Scientist: The target is a DUF469 domain-containing protein from Piscirickettsiaceae: MSIEQTTQRNRRLRKKLFVGEFTVHVFEVTLQLKEMSLESFEQFVDEFIDVIEENHLILGGSGDGTRQFRGIVASEKRYASATEEDRKTIEAWLKKQPQCDEATVGELVDMNDVF

The starting design is an 85-residue minibinder: RRYYRYRGPIPLPEGEILLIFVRVREGQSPEFIEEFLDPLEDMVIAQVEELFKDEEEKEKYKEKVRKIYKEMKEEIIEEIEEENQ

Backbone model:
């Protein structure tokens, strides 16, 4: 087996595991929200998702009924990382929302290392 | 085009609710979906541990969350595979 064939198999594995040159960086968001109806909360989430998608990002998250919302934001592009500019854009938008008592946008981290 | 999943409202003991959602774009691989949803599941598991004092209730809701994330992963991956046919 040639060195080139071994390197290609190792590259395919790195790609599958999102490591090495295929490392993907993401960031966490944590919001403390004002008490609101379920309908208002769903509307806020829809607005947040719209902003996320306008910035070519994707979002997953959850709220726990204690008014805390937590989420992870990633680039929508395959094998691309979220950027510092993305963090600042999302943070600025969140801090303008009257529904948010607090908004914390985490540092960029390797997706494999989020938790 | 977009893979959206929403679970909730899931009622919690003190009149609180739990909502779970994920939205990703087409073009993402099954491997990415698994890697992206895993930390989300861990995050929600941690939230459940913070909400409950009773160990039996904690485990009940943690199992519910694990099932929800398993189902969402399977549904999204199945849709990705069907679109690629």
């Amino acid at each position: 087996m040639s060195i080139e064939q071994t390197t290609q198999r190792n590259r395919r594995l790195r790609k599958k595991l999102f490591v090495g040159e295929f490392t993907v960086h993401v960031f966490e968001v944590t919001l403390q929200l004002k008490e609101m109806s379920l309908e208002s909360f769903e509307q806020f989430v829809d607005e947040f998702i719209d902003v996320i998608e306008e910035n070519h990002l994707i979002l997953g998250g959850s709220g726990d009924g204690t008014r805390q919302f937590r989420g992870i934001v990633a680039s929508e592009k395959r094998y691309a990382s979220a950027t510092e500019e993305d963090r600042k854009t999302i943070e600025a938008w969140l801090k303008k929302q009257p529904q948010c008592d607090e908004a914390t946008v985490g540092e960029l981290v390797d997706m494999n290392d989020v938790f | 085009r977009r893979y959206y999943r929403y679970r909730g409202p899931i009622p919690l003991p003190e009149g609180e609710i739990l909502l779970i959602f994920v939205r990703v774009r087409e073009g993402q691989s099954p491997e990415f979906i698994e890697e992206f949803l895993d930390p989300l599941e861990d995050m929600v598991i941690a939230q459940v541990e913070e909400l409950f004092k009773d160990e039996e209730e904690k485990e009940k809701y943690k199992e519910k969350v694990r099932k929800i994330y398993k189902e969402m992963k399977e549904e999204i991956i199945e849709e990705i595979e069907e679109e690629n046919q």

How does it sit?

Colleague: Its third strand pairs with the target's L59–G63 stretch through backbone hydrogen bonds, with binder F21 lying against target V45, I49 and F69. Its first helix covers target F18, I58, I72 and the tail from M111 to F115. All structures and effects on binding here are computed predictions, not measurements.

Scientist: What does E35K/P39L do to the binder?

Colleague: It makes a better predicted binder and becomes the incumbent. K35 keeps the glutamate's contacts with target F18 and M111 and adds a hydrogen bond to N112. L39, like the proline, touches target I72 and V114, but also reaches F115. Both may help hold the target's tail, though their effects can't be separated.

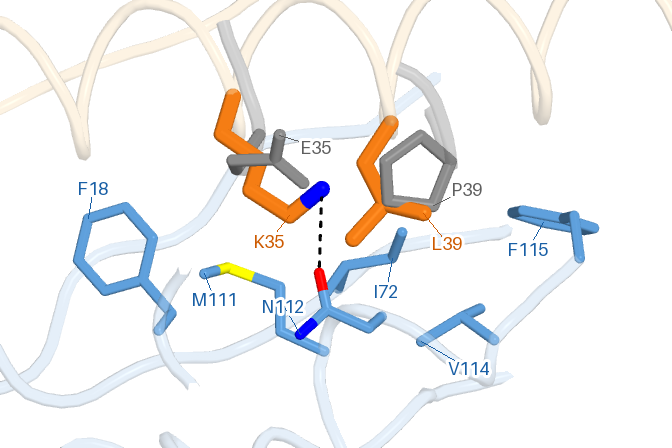
P39L and E35K near target F18, I72 and M111–F115, with old side chains gray, new ones orange and target residues blue. In every panel, a dashed line is a polar contact in that particular model; the text goes by what most predictions agree on, which may be fewer bonds.

Scientist: And R2N/M43W?

Colleague: The score is about level, so the incumbent stays. Position 2 has no steady contact before or after. W43 adds target E28, V114 and a hydrogen bond to the F115 backbone. Meanwhile the binder's strand slips, L18 taking over from L19 at target F41 and G63, which may offset any gain.

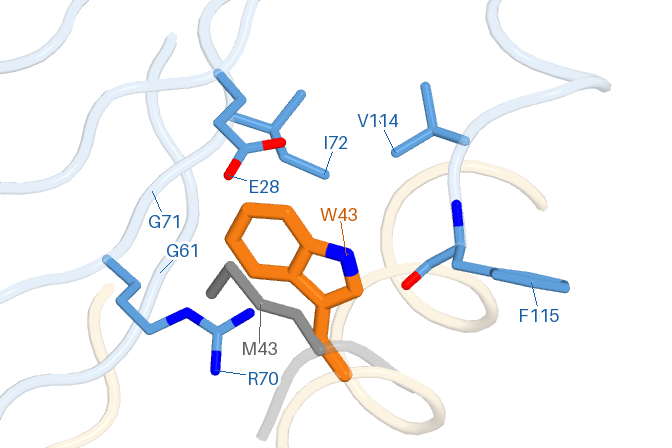
M43W beside target E28, R70, I72 and F115.

Scientist: What about M43I?

Colleague: Predicted binding is essentially unchanged. The shorter, branched isoleucine gives up target G61 and G71 but keeps R70, I72 and F115, which apparently suffices.

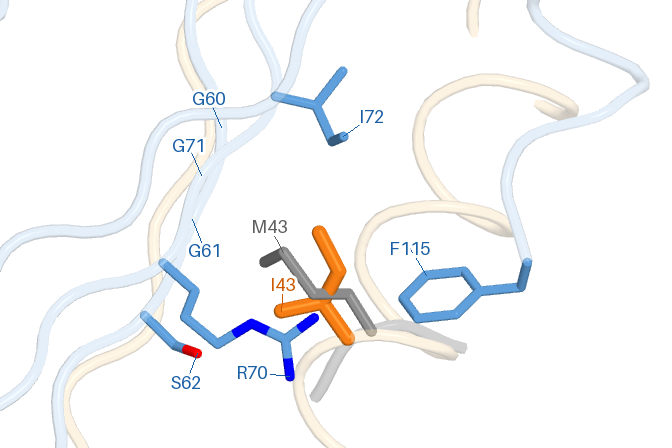
M43I beside target R70, I72 and F115.

Scientist: How does R25K fare?

Colleague: It ties with the incumbent. The arginine forms salt bridges to target E53 and E76, while lysine keeps only the one to E76, so bridging both seems unnecessary.

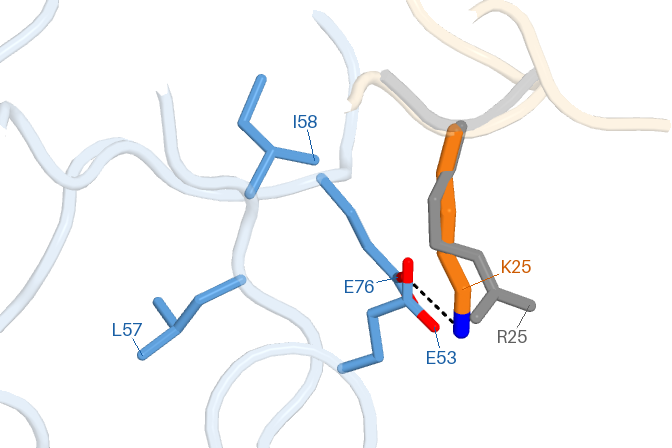
R25K near target E53, I58 and E76.

Scientist: And F36L/Q47E?

Colleague: That variant is predicted to bind worse. F36 spreads over target I58, L59, G60, I72 and A74, whereas leucine holds only I72. E47 loses the glutamine's hydrogen bond to target S62 and its packing on R70. Either loss could be responsible.

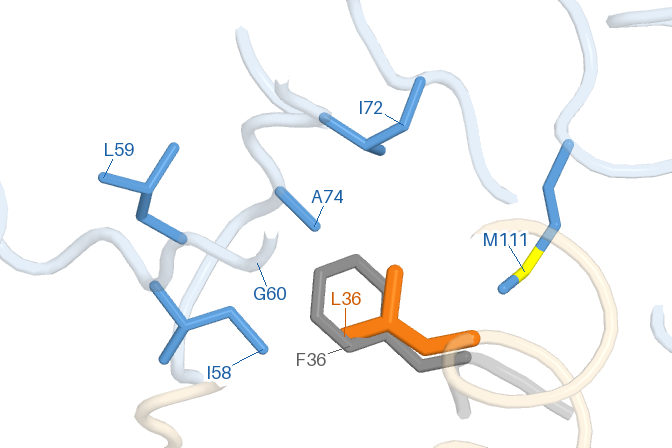
F36L with target I58–G60, I72 and A74.

Scientist: What comes of K35E/L40I/Q47H?

Colleague: A poorer predicted binder. Back as glutamate, residue 35 loses target F18 and the N112 hydrogen bond. I40 sits on target G60 and I72 as leucine does, and H47 trades a hydrogen bond to target S62 for one to D64. Losing the lysine is a plausible cause, but it isn't isolated.

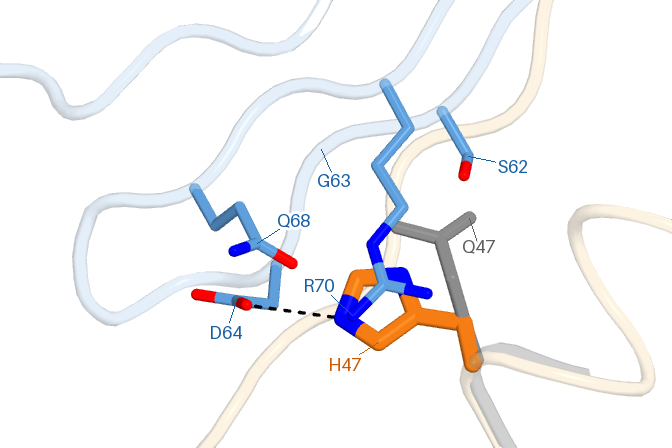
Q47H near target S62, D64 and R70.

Scientist: How about M43L/L51M?

Colleague: There is little difference by the score. L43 keeps target R70, G71 and F115 while letting go of G61 and I72. M51 only grazes target D64, which the leucine rests against. Position 43 seems to accept varied hydrophobic shapes.

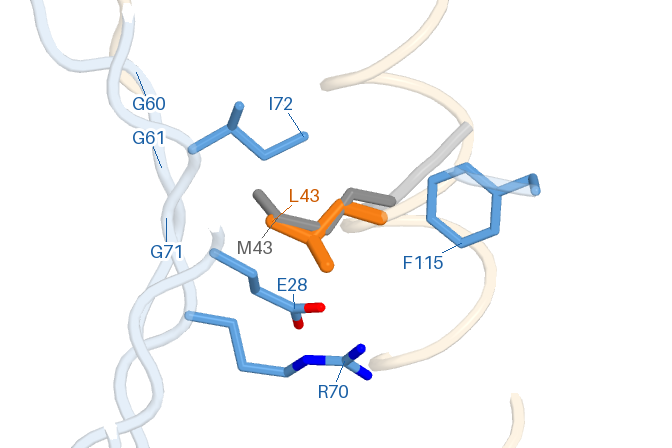
M43L beside target R70, G71, I72 and F115.

Scientist: And I17V/L19M, in the pairing strand?

Colleague: It is predicted to bind about as well. V17 loses the backbone hydrogen bond to target G65. M19 preserves the one to G63, stays on target F41 and adds L38. These may simply balance out.

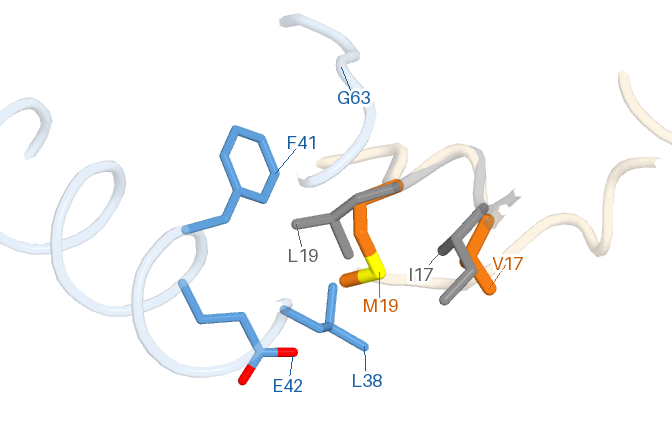
L19M and I17V near target L38, F41 and G63.

Scientist: What happens with R25K/M43I/Q47M?

Colleague: This variant is superior by the score, and all three changes carry forward. K25 keeps the salt bridge to target E76, and I43 stays on R70, I72 and F115. M47 replaces the glutamine's hydrogen bond with broader packing along target S62, G63, D64 and R70. Since the other two are neutral alone, methionine is the likely contributor, though it may need their company.

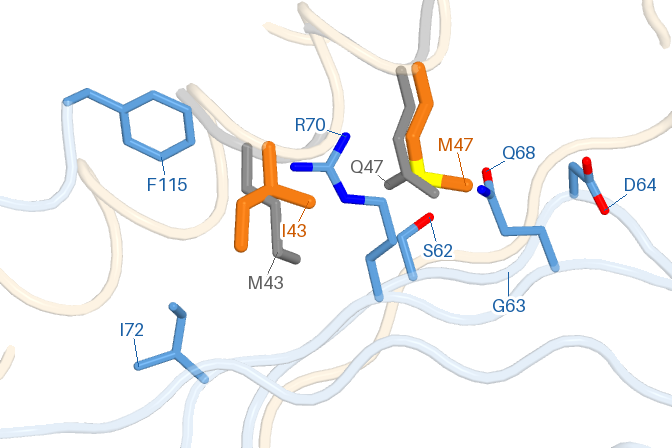
M43I and Q47M along target S62–D64, R70, I72 and F115.

Scientist: And F21S/K25E/L39E?

Colleague: It is a far poorer predicted binder, and the pose shifts. Serine hydrogen-bonds to target E53 and L59 but can't replace the ring's packing among V45, I49 and F69. E25 loses the salt bridge to target E76, now a like charge, and E39 scarcely meets the nonpolar M111 and V114 that leucine covers. Any of these could contribute.

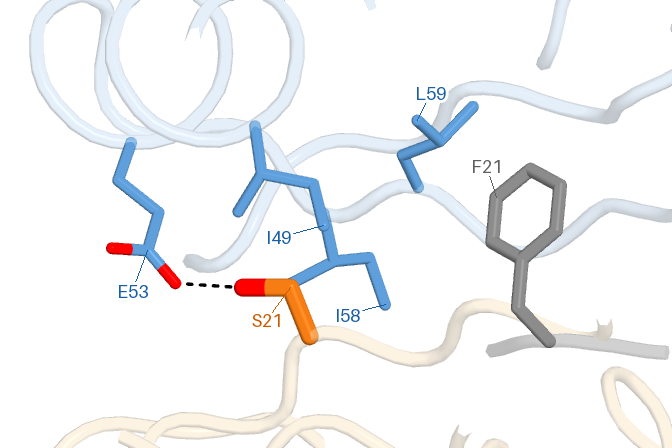
F21S near target I49, E53 and L59, with the old binder laid onto the new pose.

Scientist: What about L18M/L39Q/A46L?

Colleague: It is inferior by the score. Residue 18 stays at the fringe of the interface, and L46 gains target F115. Q39 keeps target V114 but loses M111. A polar group on that greasy patch may be the cost, but the larger L46 can't be ruled out.

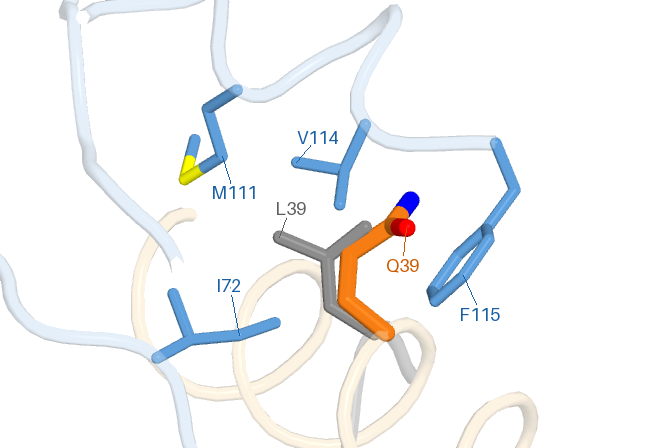
L39Q near target M111, V114 and F115.

Scientist: And F36L alone?

Colleague: It is predicted to bind worse. Leucine again keeps only target I72, leaving I58, L59 and G60. This time the change is isolated. Glycine has no side chain, so a broad ring probably fills the space over G60 as leucine cannot.

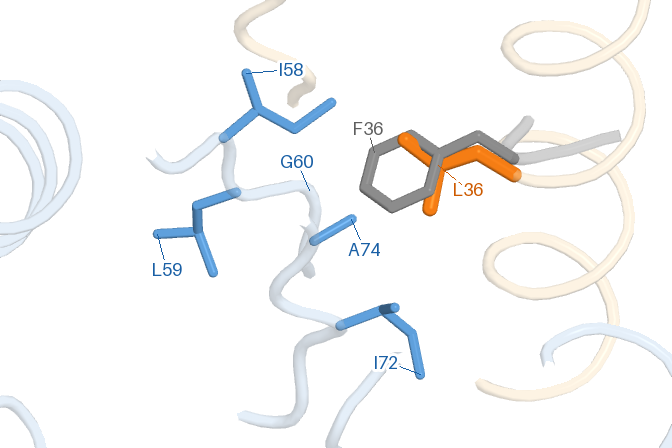
F36L with target I58–G60 and I72.

Scientist: How does F21S/F32Y do?

Colleague: Far worse by the score. Y32 retains target F18, I58 and M111, adding R78 and a hydrogen bond to the S75 backbone. S21 only brushes target I49 and L59, and the strand pairing slips. Both large drops share F21S, which points to the missing ring, although it never appears alone.

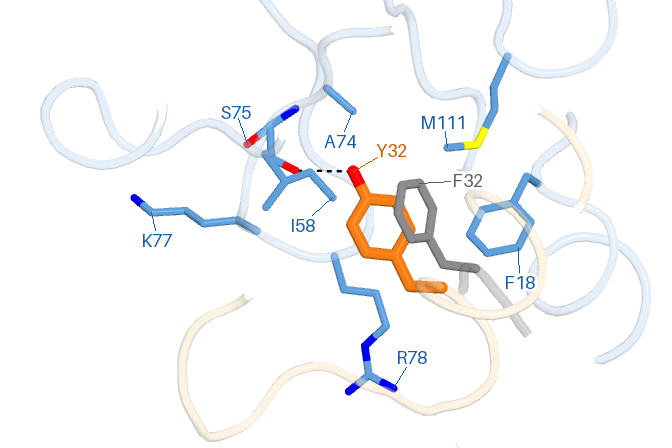
F32Y among target F18, I58, S75, R78 and M111.

Scientist: And L19H/K25N?

Colleague: Predicted binding holds about steady, so the incumbent stays. H19 loses target L38 but keeps F41 and the G63 backbone bond. N25 exchanges the salt bridge to target E76 for a hydrogen bond to its backbone. Binder R2 picks up a bridge to E76, perhaps compensating.

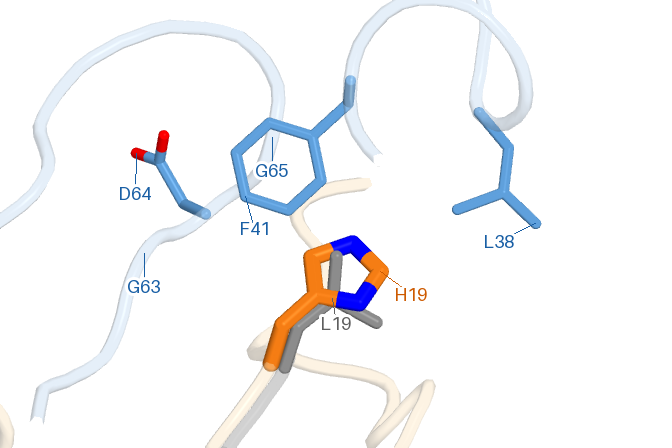
L19H near target L38, F41 and G63.

Scientist: What does Q28E do?

Colleague: It gives a poorer predicted binder. The glutamine hydrogen-bonds to the backbone of target S75 and K77, and glutamate loses those bonds. It lacks the amide's hydrogen donor and brings negative charge near target E76, either of which could explain the drop.

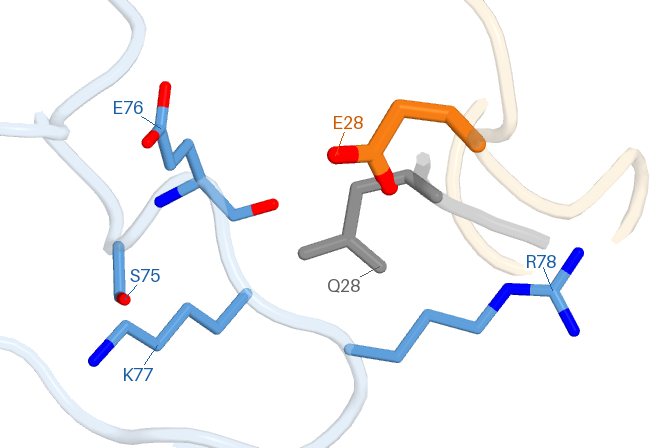
Q28E beside target S75–R78.

Scientist: And E16K?

Colleague: It is predicted to bind better and becomes the incumbent. E16 lies close to target D64, a like charge, while K16 makes only glancing contact with target T66. Relief of repulsion is the likely reason. Elsewhere, binder R2 gains a salt bridge to target E76 and binder E50 loses one to R70.

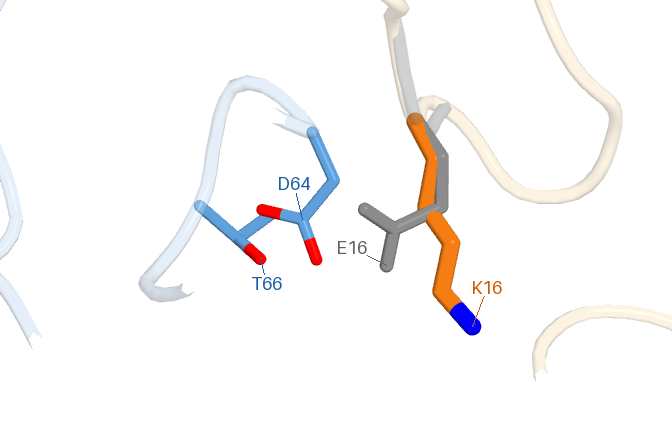
E16K near target D64 and T66.

Scientist: Which design is best overall?

Colleague: That one, carrying E16K/R25K/E35K/P39L/M43I/Q47M. It is a far better predicted binder than the start, with a confidently modelled interface: RRYYRYRGPIPLPEGKILLIFVRVKEGQSPEFIEKFLDLLEDIVIAMVEELFKDEEEKEKYKEKVRKIYKEMKEEIIEEIEEENQ

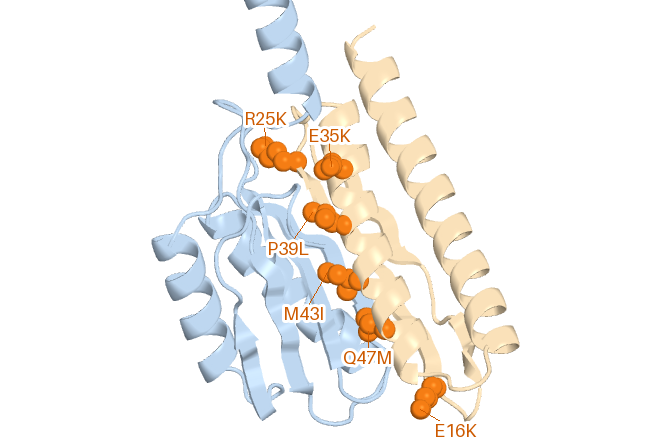
The final complex, with the target pale blue, the binder pale orange and side chains that differ from the start as orange spheres.

Scientist: So what does this target want from a binder?

Colleague: The predictions favor a strand paired along target L59–G63, with aromatic rings at binder 21, against target V45, I49 and F69, and at binder 36, over target I58–G60. They favor glutamine at binder 28 for the target's S75–K77 backbone. With less certainty, since these changes come in groups, they favor lysine at 35 and leucine at 39 against the target's tail, and methionine at 47 along target S62–D64. Binder positions 19, 25 and 43 look tolerant. The things to avoid are smaller side chains at 21 or 36, probably polar ones at 39, and negative charge facing target D64 or E76.